# Side-chain changes in a minibinder against a CinA C-terminal domain

A lysine on a β-strand, met by two binder aspartates at once, was the most distinctive residue of this site on a bacterial CinA C-terminal domain-containing protein. The binder was a 64-residue minibinder. All structures and outcomes below were computed with a structural model and, though plausible, have not been checked by experiment.

Target sequence: MTQSIIQDISIQLGNALIKNHLRIALAESCTGGLVCQHLTNIPGSSAWFDRGFITYSNEAKIELLKVDQTTLLKFGAVSQEVASEMALGALKESHAQIALSITGIAGPSGGSTEKPVGKVFFAIAQHNKIIFNASKVFPGSRENIRESSCLFALNQVLALTLNSQV

Starting binder sequence: MTEAELRRLARRLYRQLKRAFDAAGIKFTSKLKRARDKKDGEVFFIIYLLDPDGFPEYVKIVAP

The predicted pose of the binder on its target:
Amino acid sequence: MTQSIIQDISIQLGNALIKNHLRIALAESCTGGLVCQHLTNIPGSSAWFDRGFITYSNEAKIELLKVDQTTLLKFGAVSQEVASEMALGALKESHAQIALSITGIAGPSGGSTEKPVGKVFFAIAQHNKIIFNASKVFPGSRENIRESSCLFALNQVLALTLNSQV
Amino acid sequence: MTEAELRRLARRLYRQLKRAFDAAGIKFTSKLKRARDKKDGEVFFIIYLLDPDGFPEYVKIVAP
């Protein structure tokens, strides 16, 4: 069920991006390329999907997305601040007009009192600024958290793309 | 397809999706929005099913 919903949202997103002459770039951490996989599974996605950065390590976030080392030290990789810099970095380091970032704790370990397992941060950047940010705590297994993150993120990008279309 | 015909289709799908979410026990609010593409003026409809925090949980476009 979740896979078919993600596929439907991905098809709708691709159509919306084409209509608006936009391409998307992704910055993934805890999702490990899952969102890129869903988007590229849609035939013709090269017309609207530019690239994905799988910045699974802090070094990758700094080197590929130009995330500030002091931001990582101060707030940690799983933070709204780092998600925002990841999205801005993905926008700057690509040919896309919109970029989405995802960083969080897929588990089953790695959580804390303040950032429990399932805590995931999202940011969307356009025109060199953050146009959306949010966080969620998703229940379930590592797989459930990663899938829920993908679905949530794609719904937000689709909704934002539609708002700019009207 | 006329705008009136498109609106009827959108309303029918909207009711179907609301019933499906209700039957699944999912807490949501919802809206059906008429929209116009600012580039070509084409009318379409957007169905939003929103989670309790107001974030889209499912978005469905109904277009000609």

In the starting model, that lysine, target K136, paired with binder D51 and D53. The binder's third strand lay against the target's N- and C-terminal helices, and the loop after its first strand reached the target's C-terminus. Each round mutated the best binder so far, called the template, and was compared with it.

## The third strand and its neighbors

Round 1 introduced V59F, and the modelled interface deteriorated sharply. The third-strand valine had packed against target L158, with its backbone hydrogen-bonded to target Q12. The variant could not be placed reliably on the target, suggesting that an aromatic ring was too bulky here.

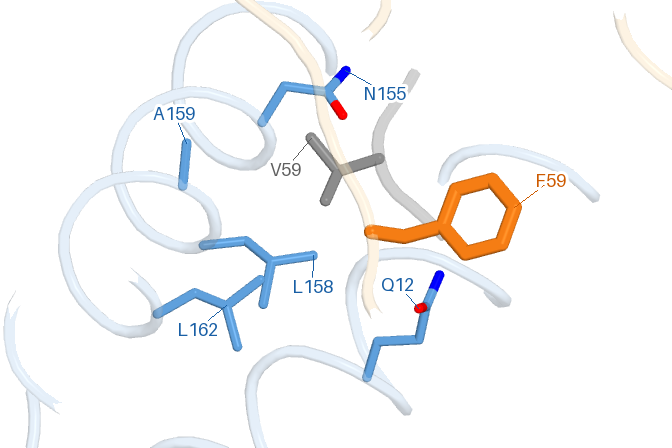
V59F overlaid on the template's pose near target Q12, N155, L158, A159 and L162, with the old side chain gray, the new one orange and target residues blue. Only one of the repeated predictions is pictured each time, with dashes for its possible hydrogen bonds; the text goes by what most predictions agree on, which may be fewer bonds.

D53Y, in round 2, was strongly disfavored by the calculation. This loop aspartate had formed one of the two salt bridges to target K136, which a neutral tyrosine could not reproduce. No dependable pose emerged, possibly because of the lost charge, the added bulk or both.

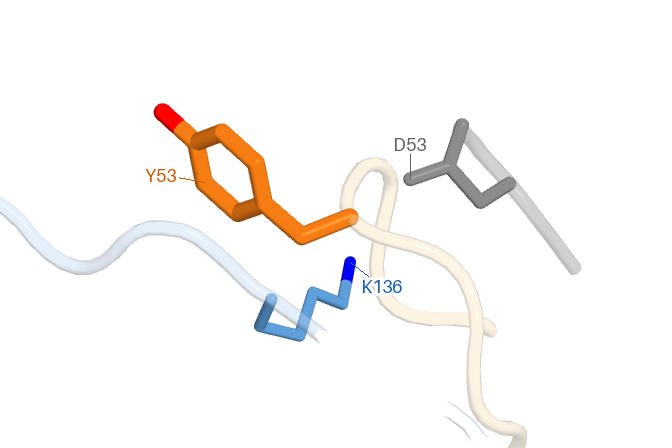
D53Y overlaid on the template's pose beside target K136.

In round 3, K60E underperformed by a wide margin in silico. The third-strand lysine had formed a salt bridge with target D8, so the mutation probably turned attraction into repulsion. The model left the binder's position uncertain.

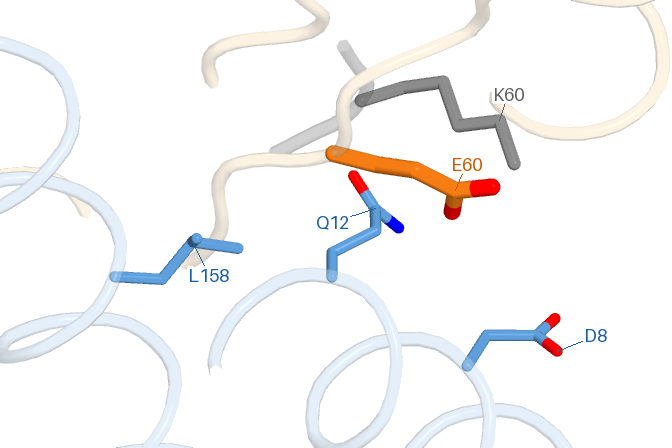
K60E with target D8, Q12 and L158.

The pair I46P/Y58G, in round 4, was computed to be highly unfavorable. Binder I46, on the second strand, had touched target L162, while binder Y58, on the third, had rested on target I5 and I9 and hydrogen-bonded to target D8. Proline removes a backbone hydrogen-bond donor and glycine removes the side chain, so either could have disturbed the sheet. No reliable complex remained to tell them apart.

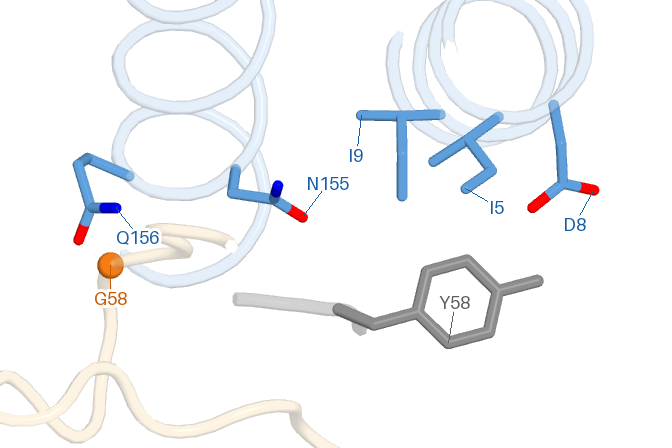
Y58G overlaid on the template's pose near target I5, D8, I9, N155 and Q156.

With Y58F/K60I in round 5, the modelled interface deteriorated greatly and the pose was again unresolved. The aromatic ring was preserved, but both the hydroxyl and the positive charge that had engaged target D8 were gone. That aspartate plausibly needed a polar partner, although the two losses were not separated.

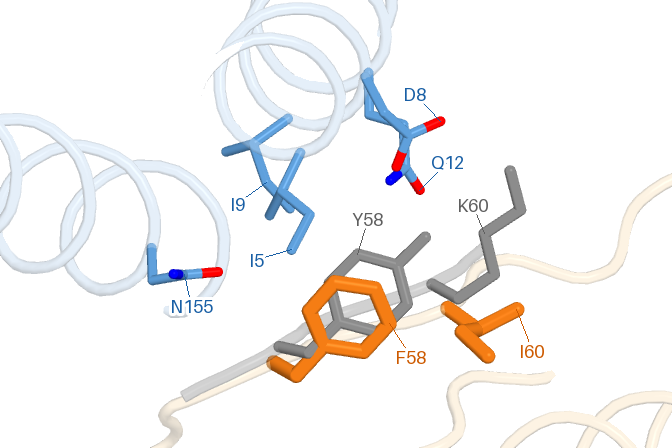
Y58F/K60I overlaid on the template's pose near target I5, D8, I9, Q12 and N155.

Round 6 tested E57L, which the calculation heavily disfavored. At the start of the third strand, the glutamate had hydrogen-bonded to target N155 through its backbone, as leucine also could. That contact did not explain why the variant lacked a credible pose. The starting design remained the template.

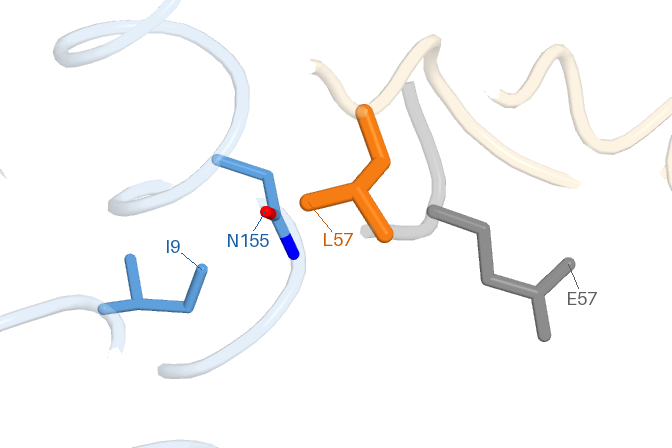
E57L overlaid on the template's pose near target I9 and N155.

## The loop after the first strand and the end of the third

K39R, in round 7, outperformed the template in silico. The loop lysine had hydrogen-bonded to target H21, and arginine kept this bond while adding another to the backbone of target K19. Its longer reach and additional donors may have suited this polar patch. The mutation was carried forward.

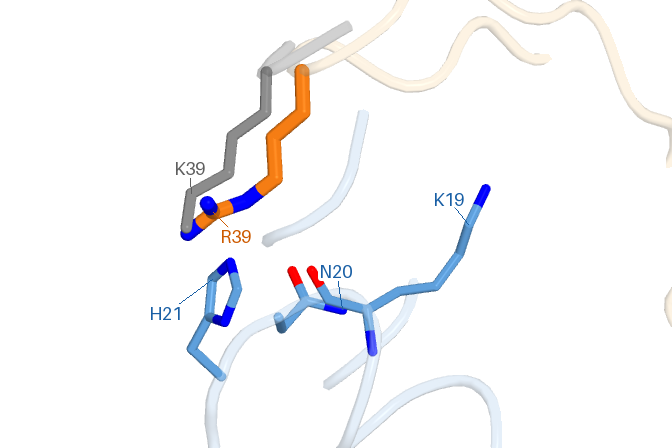
K39R with target K19, N20 and H21.

Round 8 combined P52A/I61K, and the modelled interface improved. Binder position 52, in the loop between the two aspartates, made no persistent target contact as either residue. On the third strand, binder K61 retained the isoleucine's backbone hydrogen bond to target Q12 and its contact with target L162, but no longer packed against target Q12. Binder A35 and D37 also lost packing with target V166 and Q165, respectively. These losses did not explain the gain, and neither mutation could be credited alone. Both entered the template.

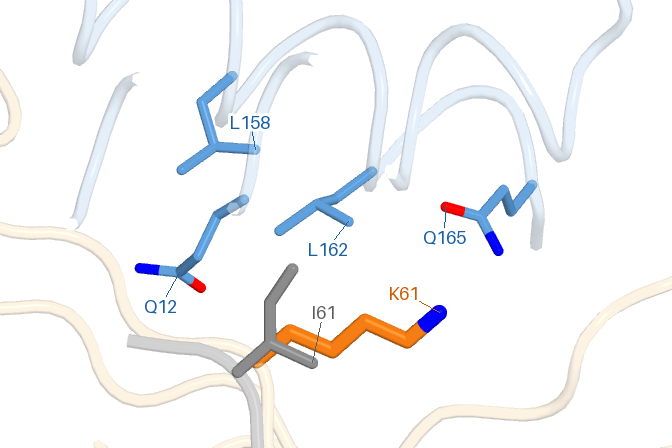
I61K with target Q12, L158, L162 and Q165.

On this template, round 9 repeated K60E, which was computed to be very unfavorable. The salt bridge to target D8 vanished, and the glutamate merely grazed target Q12. Nearby, binder Y58 lost its hydrogen bond to target D8 and its packing on target I5. New contacts from binder K38 to the backbone of target V166 and from binder V59 to target A159 did not compensate, and binder K38 gave up its bond to target S164. Charge repulsion seemed to have unsettled the strand.

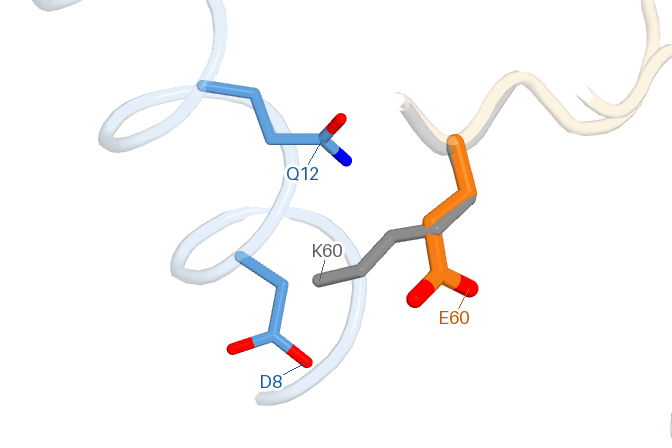
K60E with target D8 and Q12.

In round 10, K61L underperformed in silico. Leucine preserved both the backbone hydrogen bond to target Q12 and the packing against target L162, so the contacts offered no explanation. Lysine's flexibility or polarity may have suited this position better than a branched hydrocarbon did.

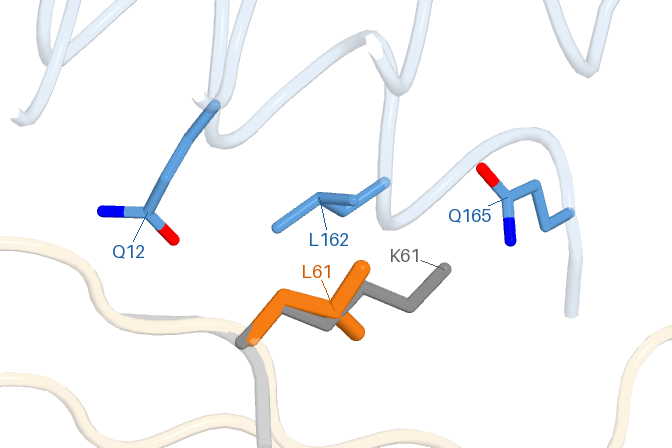
K61L with target Q12, L162 and Q165.

## Along the target's C-terminal helix and the nearby polar patch

R39K/V59L, in round 11, left the modelled interface about as good as before. In the template, binder R39 hydrogen-bonded to target N20 and the backbone of target K19, whereas lysine only brushed target N20 and H21. Binder L59 kept the valine's contacts with target Q12 and L158 and reached target A159, but lost a backbone hydrogen bond to target N155. Binder F55 also gained packing on target Q156. Gains and losses may have cancelled, and the template was retained.

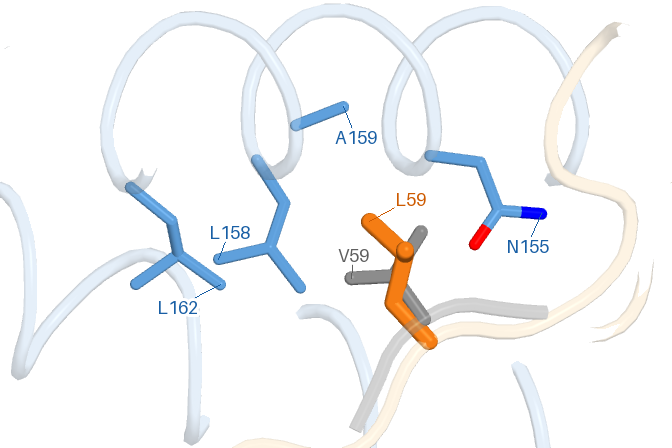
V59L with target N155, L158, A159 and L162.

The calculation disfavored K38Q/F44I in round 12. In the loop, binder Q38 kept the lysine's packing and its backbone pairing with target Q165, but exchanged a hydrogen bond to the backbone of target S164 for one to that of target V166. On the second strand, binder F44 had covered target Q165 and V166, while isoleucine reached only the latter. Binder A35 regained contact with target V166. The lost charge or the lost ring could each have been responsible.

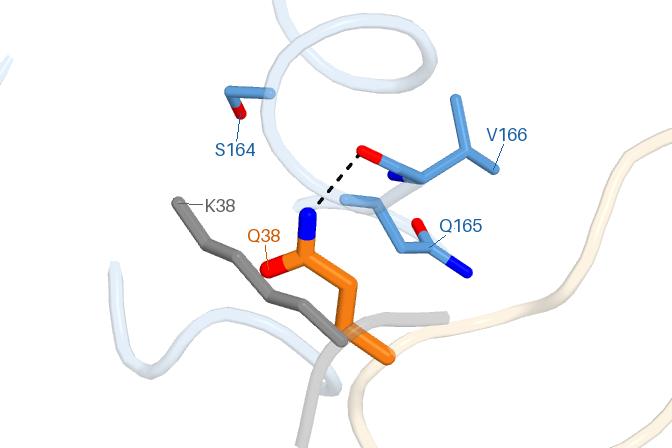
K38Q with target S164, Q165 and V166.

Round 13 introduced R39H, which was computed to be roughly neutral. Histidine still hydrogen-bonded to target N20 but lost the packing there and the bond to the backbone of target K19, while binder D37 regained packing on target Q165. The position apparently accepted more than one polar side chain. Arginine stayed in the template.

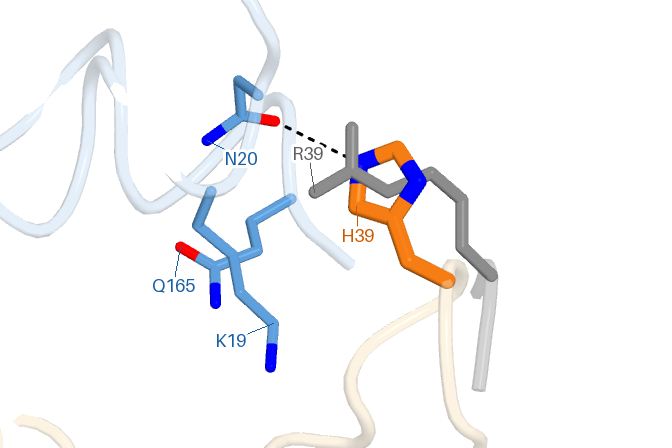
R39H with target K19, N20 and Q165.

With V59W in round 14, the modelled interface deteriorated severely. Valine had fitted against target L158 while its backbone bonded to target Q12 and N155, but the tryptophan variant had no trustworthy pose. Together with the phenylalanine and leucine variants, this suggested room for an aliphatic side chain but not an aromatic one.

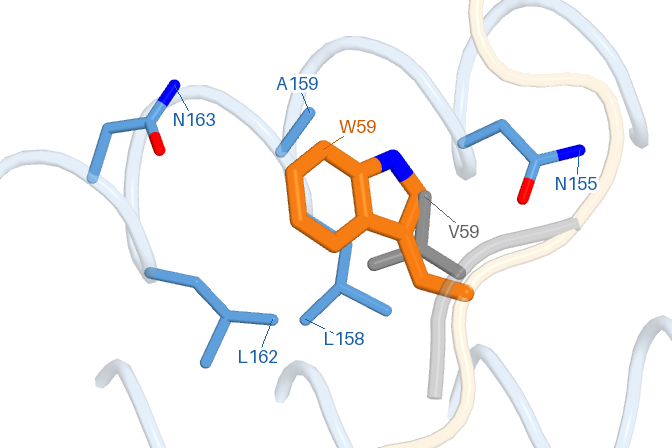
V59W overlaid on the template's pose near target N155, L158, A159, L162 and N163.

I46V, in round 15, performed on a par with the template in silico. The shorter second-strand side chain still packed against target L162, so isoleucine's extra carbon appeared dispensable. The mutation was not adopted.

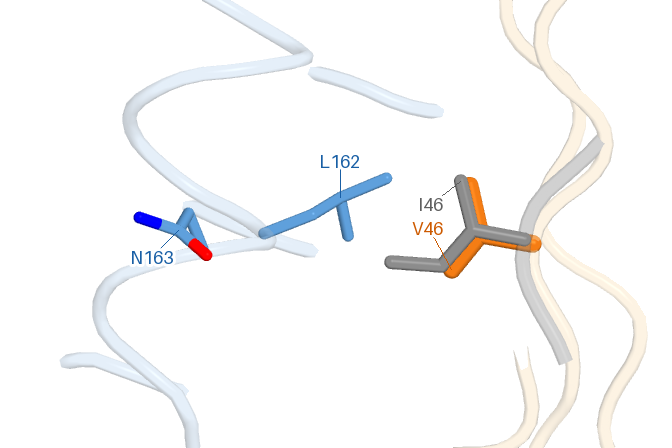
I46V with target L162 and N163.

## The start of the third strand and the loop before it

Round 16 returned to E57L, and the calculation favored it. Leucine made the same backbone hydrogen bond to target N155 as glutamate had, leaving the gain unexplained by contacts. The opposite result in round 6 suggested that the effect depended on the mutations acquired in between. E57L joined the template.

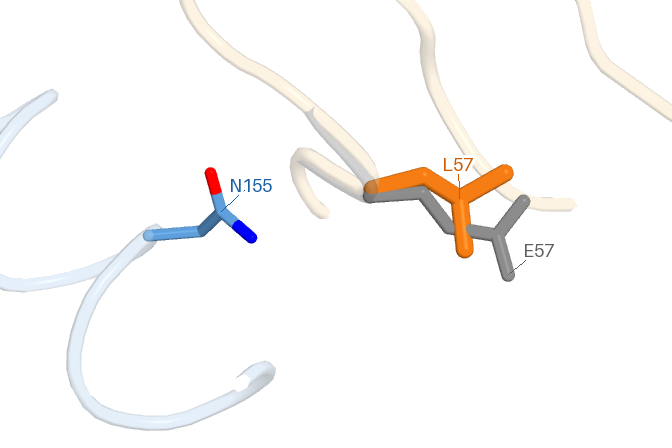
E57L with target N155.

In round 17, R39K/F55Q was computed to be unfavorable. Binder F55, in the loop, had packed against target F132, A134, K136 and F152. Glutamine hydrogen-bonded to target K136 but retained packing only with target F152. Lysine at binder position 39 again lost the arginine's hold on target K19 and N20, and binder Y58 lost packing against target D8. Reduced coverage of the hydrophobic patch was a likely cause, although F55Q was never tested alone.

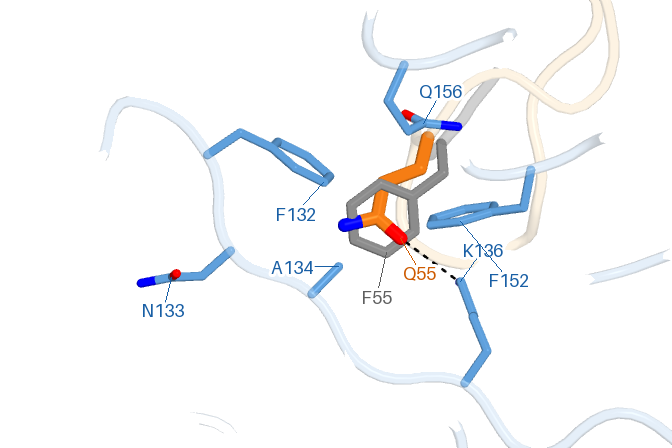
F55Q with target F132, N133, A134, K136, F152 and Q156.

## The interface as a whole

The best design was the template from round 16, carrying K39R/P52A/E57L/I61K. It far outperformed the starting design in silico, and its interface was predicted with confidence.

Final binder sequence: MTEAELRRLARRLYRQLKRAFDAAGIKFTSKLKRARDKRDGEVFFIIYLLDADGFPLYVKKVAP

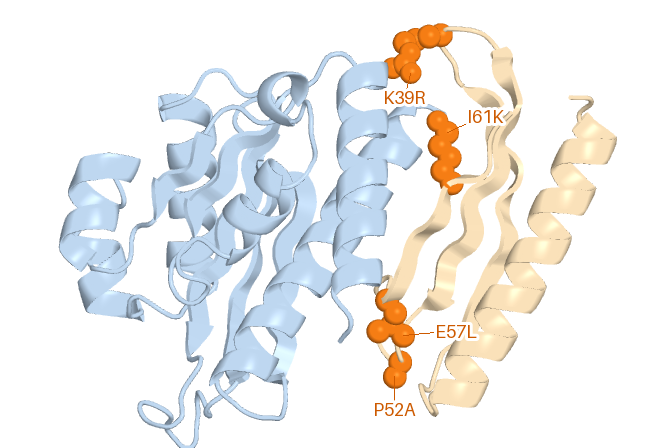
The final complex, with the target pale blue, the binder pale orange and the side chains that differ from the start as orange spheres.

The predictions favored a binder strand whose backbone hydrogen-bonded to target Q12 and N155. Along it, they favored a tyrosine at binder position 58 over target I5 and I9, a modest aliphatic side chain at binder 59 against target L158, and a positive charge at binder 60 opposite target D8. Lysine was preferred to leucine at binder 61, despite lying near target K19 in the final model. Leucine at binder 57 was favored only in the later background.

Around that strand, the best model placed aspartates at binder 51 and 53 against target K136 and a phenylalanine at binder 55 over target F132, A134 and F152. Isoleucine or valine at binder 46 served for target L162, and binder K38 and F44 engaged the target's C-terminus. Arginine or histidine suited binder 39 beside target N20, while binder D37, D40 and E42, never varied, formed salt bridges with target K19.

The calculations argued most strongly against aromatic bulk at binder 59, a negative charge facing target D8, and tyrosine in place of the aspartate at binder 53. Paired mutations also cautioned against removing both polar partners of target D8, putting proline and glycine into the strands, or giving up the aromatic rings at binder 44 and 55.